Minibinder design against a cyanobacterial universal stress protein

The target was a universal stress protein from Cyanobacteriota.

Target sequence: MYQKILVALDNSPARSTLLEKAISMAKAMQADLMLVHALSAYDESSPGLPVQSYHSYYPSVDSFAWETYQKRWLAYEKAEAEDLQKAVEEASAQEVKAEFKQAAGDPGRVICNVARSWEADLILIGNRGRTGLSEFLLGSVSNYVMHHAPCSVLVVHNKPTAKKSSAKHQTATVGTST

Starting binder: SEEELQELLMKQVFHLVFPYYKEIDDEEELKRIVKSELEEFGKDHGLSEEQTELMIQWMRELVEALFEKKKKQ

All structures and binding outcomes here were computed, with no experimental measurements behind them.

The first mutant changed K to H at position 11, K to H at position 22 and H to Q at position 45, and predicted binding was reduced. In the starting design, which served as the template, K11 hydrogen-bonded to the target's A41 backbone and S46, K22 formed a salt bridge with target E77, and H45 hydrogen-bonded to target D106, R130 and the L138 backbone. Histidine is shorter than lysine and mostly uncharged, so it may have replaced neither lysine well. The mutant could not be placed reliably on the target.

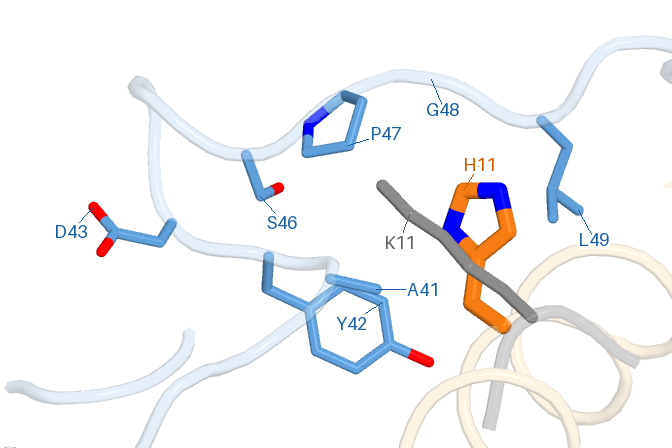
K to H at position 11 beside target A41, S46 and L49, with the old side chain gray, the new one orange and target residues blue. Here and below, any dashes link polar atoms that lie close in one sampled model; the description keeps to bonds found in a majority of the models.

F to D at position 14 with L to Q at position 16 was predicted to be deleterious. Binder F14 had rested against the target's L49, P50 and W66, while L16 only grazed target G105. A short, charged aspartate plausibly suited that nonpolar patch poorly, but the mutant's position was too uncertain to confirm this.

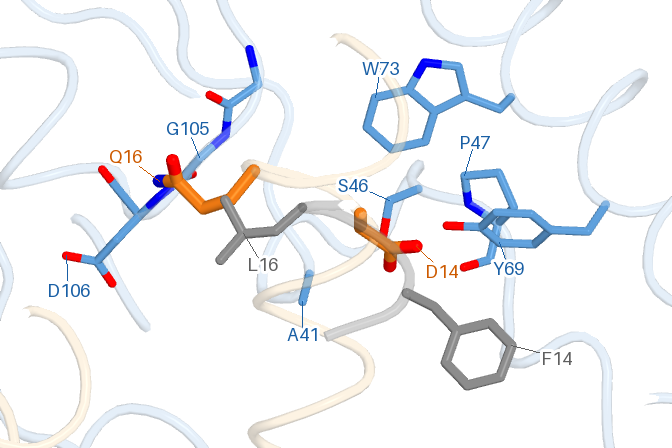
F to D at position 14 and L to Q at position 16, overlaid on the template's pose near target A41, Y69, W73 and G105.

A mutant with F to Q at position 14, H to F at position 15 and F to Y at position 18 came out behind in the prediction. These first-helix residues had together covered the target's A41, L49, W66, Y69 and W73. No dependable binding mode emerged, and the loss could not be assigned to one mutation.

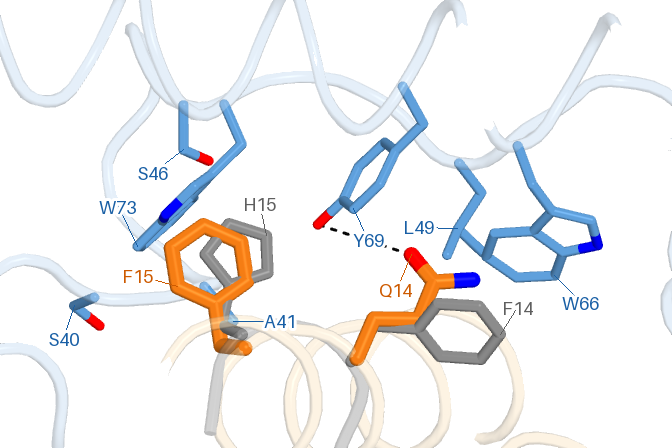
H to F at position 15 and F to Q at position 14 near target A41, L49, W66 and W73.

Combining E to R at position 7, L to P at position 8 and L to K at position 62 gave what was expected to be a weaker binder. The binder's E7 and L62 had made only glancing contacts, but L8 lay against target L133, S134 and L137. Proline tends to break helices and was the likeliest cause, although the modelled complex was too uncertain to show it.

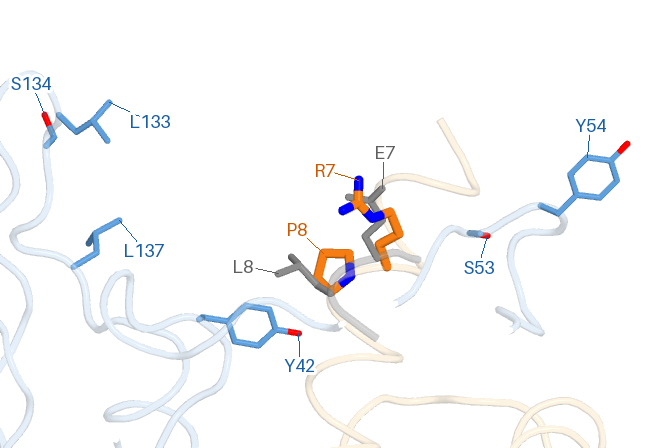
L to P at position 8 and E to R at position 7 near target Y54, L133 and L137.

E to L at position 40 and F to M at position 41, in the binder's second helix, were predicted to be neutral together. The salt bridge to target R109 and the contact with target D106 disappeared, while binder Q12 and H15 gained contacts with target A41 and P47. Either the lost interactions mattered little or the gains offset them. The template was retained.

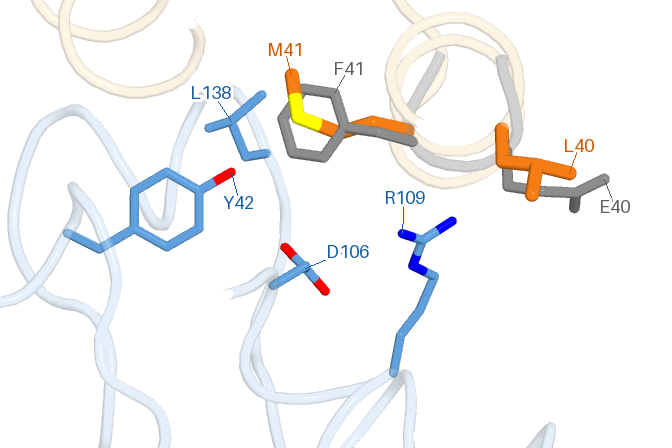
F to M at position 41 and E to L at position 40 near target Y42, D106 and R109.

With E to I at position 4 and W to L at position 58, predicted binding was essentially unchanged. Isoleucine touched target L133 as glutamate had, and leucine in the third helix met target Y58 where tryptophan had met Y57. Both sites kept a nonpolar contact, and neither mutation was adopted.

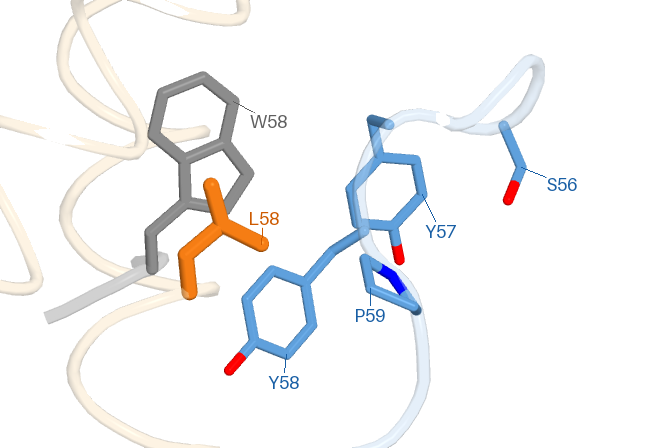
W to L at position 58 beside target Y57, Y58 and P59.

F to Y at position 18 plus L to V at position 66 came out about level in the prediction and was not kept. The tyrosine stayed against the target's W66, Q70 and W73 but lost Y69, and the valine still reached target W66. Hydrogen bonds from binder Q12 to target Y42 and from binder D44 to target Y144 were lost with no evident cost.

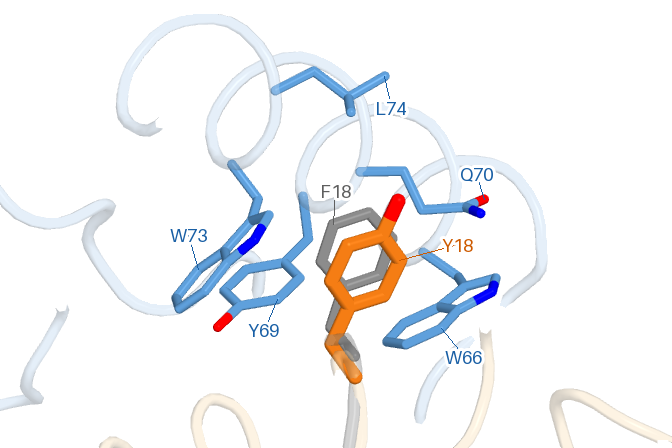
F to Y at position 18 among target W66, Y69, Q70 and W73.

K to S at position 11 with E to L at position 40 was predicted to be deleterious. The mutant had no well-defined placement. Since leucine at position 40 had been tolerated in another pair, suspicion fell on the serine, which was probably too short to span the target's A41, S46 and L49 as lysine did.

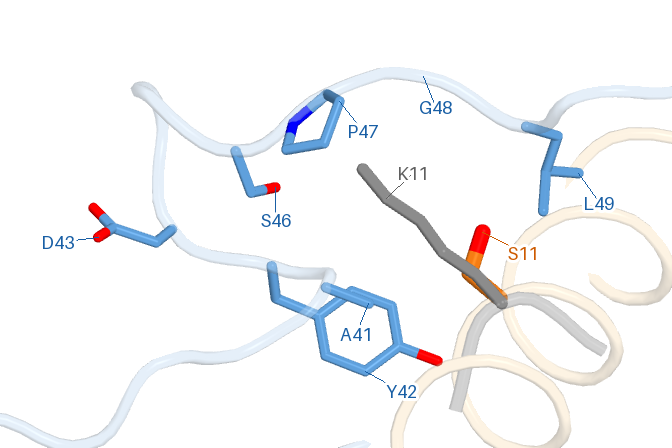
K to S at position 11 beside target A41, S46 and L49.

Changing L to E at position 5 and F to E at position 14 left predicted binding about the same, so the template stood. Binder E5 lay against target L133 and L137. Binder E14 gave up target P50 and W66 but hydrogen-bonded to the target's L49 backbone and Y58. Glutamate's extra length may have allowed bonds that aspartate could not make, and position 14 evidently did not strictly need a ring.

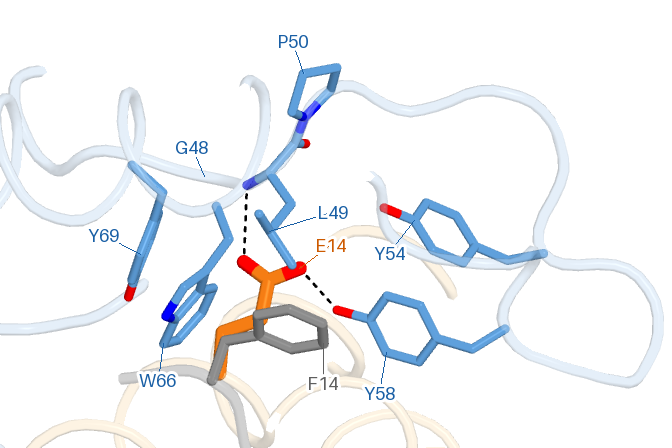
F to E at position 14 among target L49, P50, Y58 and Y69.

The mutant with E to R at position 7, L to F at position 8 and F to Y at position 18 came out far ahead in the prediction and became the template. Binder F8 left the target's L133, S134 and L137 for A41, Y42 and L138, and binder Q12 traded its hydrogen bond to target Y42 for one to the A41 backbone. Binder R7 remained peripheral, and Y18 had the same neighbors as the phenylalanine before it. The larger ring at position 8, bridging separate parts of the target, was the most plausible source of the gain, though it was never tested alone.

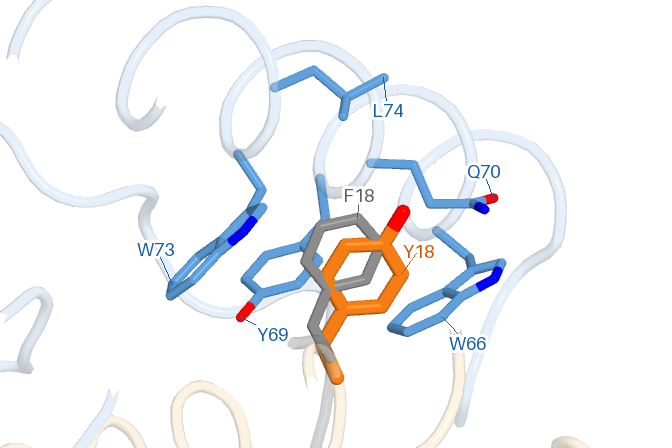
F to Y at position 18 with target W66, Y69, Q70, W73 and L74.

Y to N at position 18 with E to D at position 61 greatly reduced predicted binding. Asparagine hydrogen-bonded to target Q70 but no longer reached W73, and the binder's Q12 and H15 lost their bonds to the target backbone. Position 61 had little contact either way. A polar bond apparently could not replace a broad ring lying among the target's aromatic side chains.

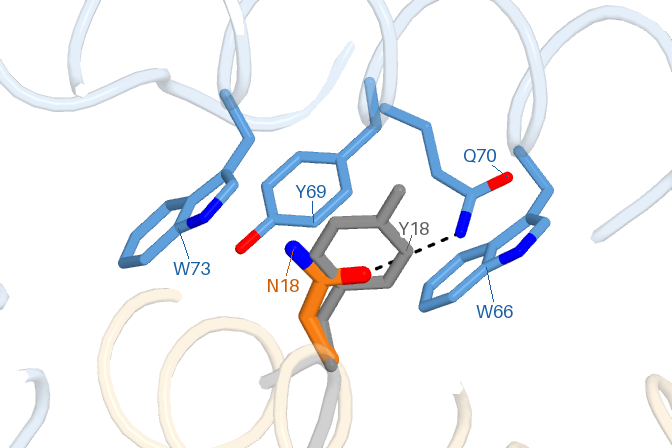
Y to N at position 18 among target W66, Y69, Q70 and W73.

H to F at position 15 together with W to Q at position 58 was predicted to be strongly deleterious. In this template, H15 hydrogen-bonded to the target's S46, Y69 and P47 backbone. Phenylalanine filled much the same space, but its ring could make none of those bonds. Glutamine at position 58 also lost the tryptophan's contact and backbone hydrogen bond with target Y57, so both mutations may have contributed.

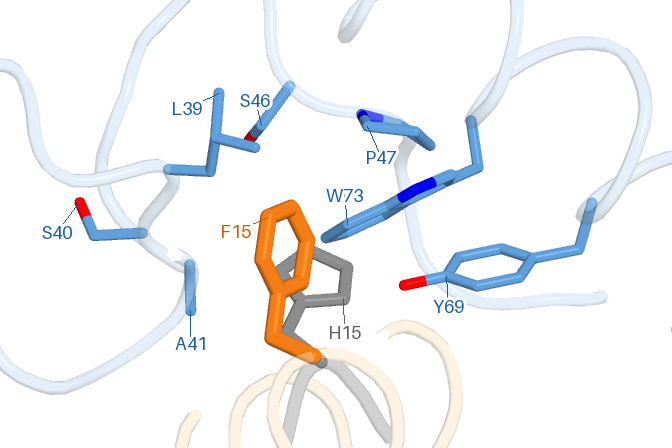
H to F at position 15 among target S46, P47, Y69 and W73.

Predicted binding fell with R to M at position 7 and E to R at position 40. Methionine made fuller contact with target L49 and Y54, but the new arginine sat close to target R109. Leucine had been tolerated at position 40, so repulsion between positive charges was a likelier explanation than loss of the acid.

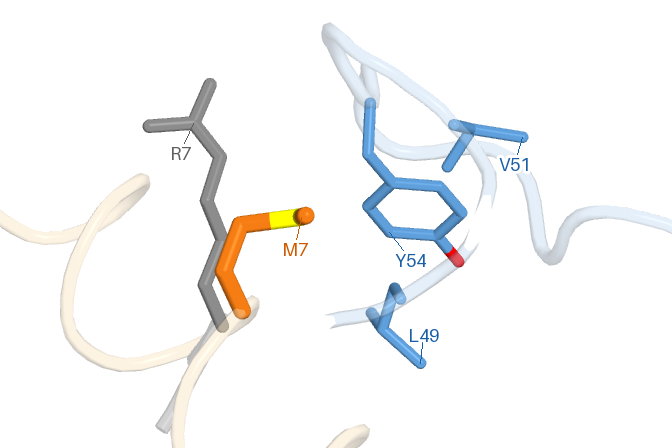
R to M at position 7 beside target L49, V51 and Y54.

A to Q at position 65 with L to V at position 66 was predicted to be beneficial, and this mutant became the template. Alanine had only brushed target V61, whereas glutamine hydrogen-bonded to the backbone of target P59 and V61. The valine kept its contact with target W66, and binder K69 settled against target D62 and S63, although binder E37 lost its salt bridge to target R109. Valine had appeared in a neutral pair earlier, which pointed to the glutamine, whose amide suited the exposed backbone of a loop.

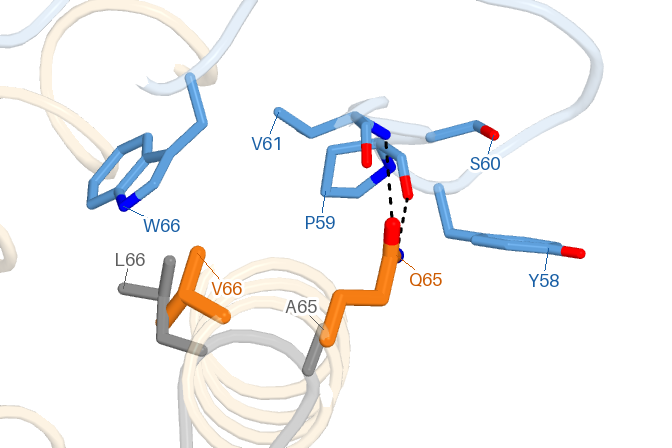
A to Q at position 65 and L to V at position 66 near target P59, V61 and W66.

Y to L at position 18, L to I at position 54 and Q to S at position 65 together came out far behind in the prediction. Leucine touched the same target residues as tyrosine, though with a smaller, nonaromatic surface. Serine kept the bond to target V61 but lost P59, and isoleucine lost a faint contact with target Y57. The binder's Q12 and H15 again lost their bonds to the target backbone, suggesting a wider loosening.

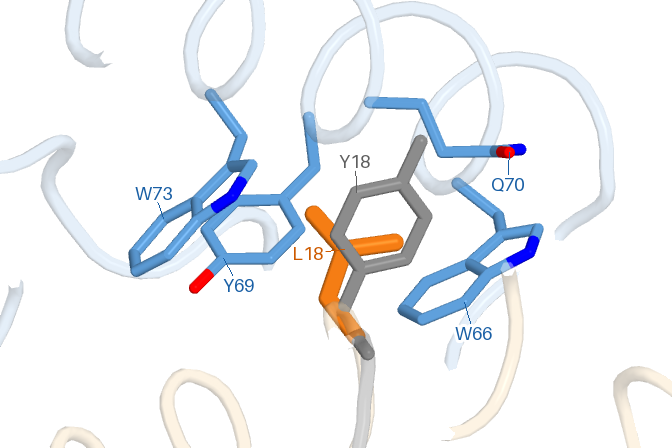
Y to L at position 18 among target W66, Y69, Q70 and W73.

A mutant carrying L to R at position 16 and D to S at position 44 was expected to be a much weaker binder. The arginine gained a salt bridge to target D106, and the serine removed a negative charge near that same residue, both seemingly favorable. However, position 44 lost its contact with target Y144, binder F14 lost target P59 and Y69, and binder Q12 lost its bond to the target's A41 backbone. The contacts did not clearly explain so large a drop.

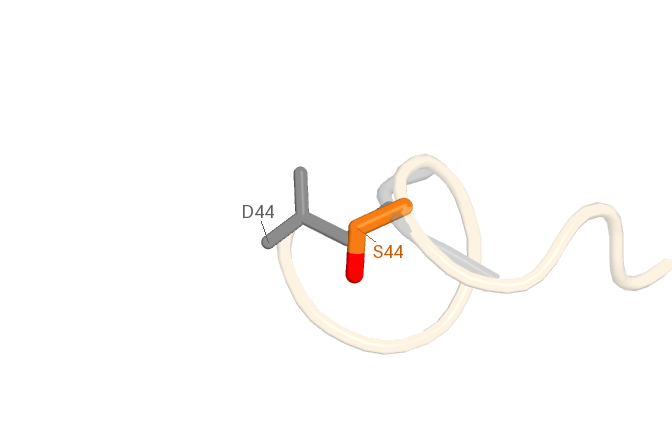
D to S at position 44, with the template overlaid on the mutant's pose and no target residue near enough to draw.

K to R at position 22 with K to I at position 69 improved predicted binding, and both mutations were kept. Arginine preserved the salt bridge to target E77. Isoleucine gave up the lysine's hydrogen bond to the target's V61 backbone but stayed against D62 and S63, while binder L62 gained contact with target P59. A snugger fit of the third helix against this loop may have helped, but the two mutations were not separated.

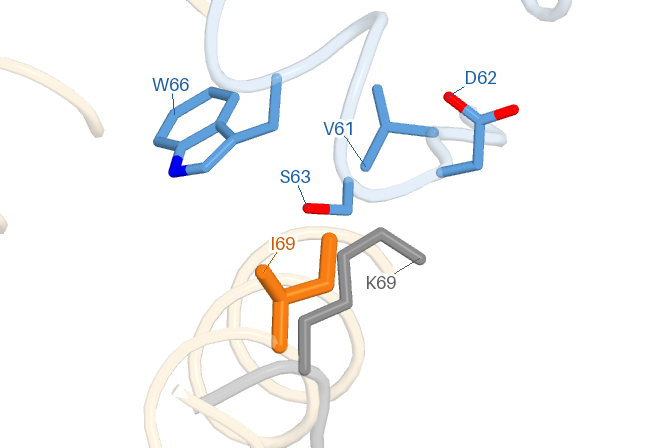
K to I at position 69 beside target V61, D62, S63 and W66.

That mutant was the best design overall, with a confidently modelled interface and predicted binding far better than at the start. It carried the new residues R7, F8, Y18, R22, Q65, V66 and I69.

Final binder: SEEELQRFLMKQVFHLVYPYYREIDDEEELKRIVKSELEEFGKDHGLSEEQTELMIQWMRELVEQVFEIKKKQ

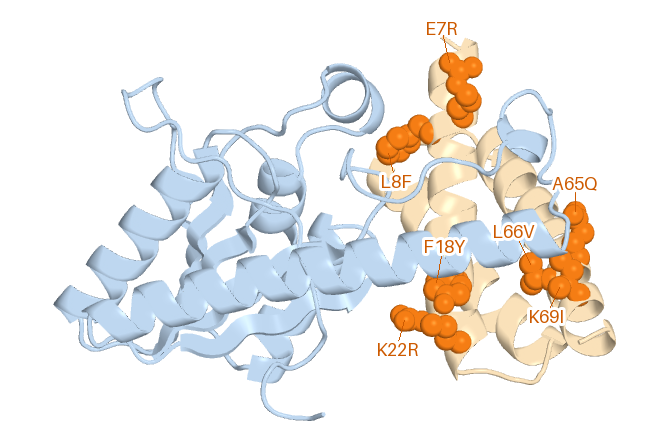
The final complex, with the target pale blue, the binder pale orange and side chains that differ from the start as orange spheres.

The predictions favored a binder whose first helix carried most of the interface, although every mutation was tested alongside others and individual preferences remained inferences. That helix did best with phenylalanine at position 8 against target A41, Y42 and L138, lysine at 11 along target A41, S46 and L49, and a hydrogen-bonding histidine at 15 among target S46, P47 and Y69. It also favored an aromatic ring at 18 against target W66, Y69, Q70 and W73, and a positive charge at 22 facing target E77. Phenylalanine at 14 made broad contact, though glutamate was tolerated in one mutant. On the third helix, the predictions favored glutamine at 65 to bond to the backbone of target P59 and V61, with nonpolar residues at 58, 62, 66 and 69 along the same loop and the nearby W66.

Changes to avoid, on these predictions, were proline in the first helix, shorter side chains at 11, loss of the ring at 18 or the polar histidine at 15, and a positive charge at 40 beside target R109. An added salt bridge or hydrogen bond was no guarantee of better predicted binding when the first helix lost contacts at the same time.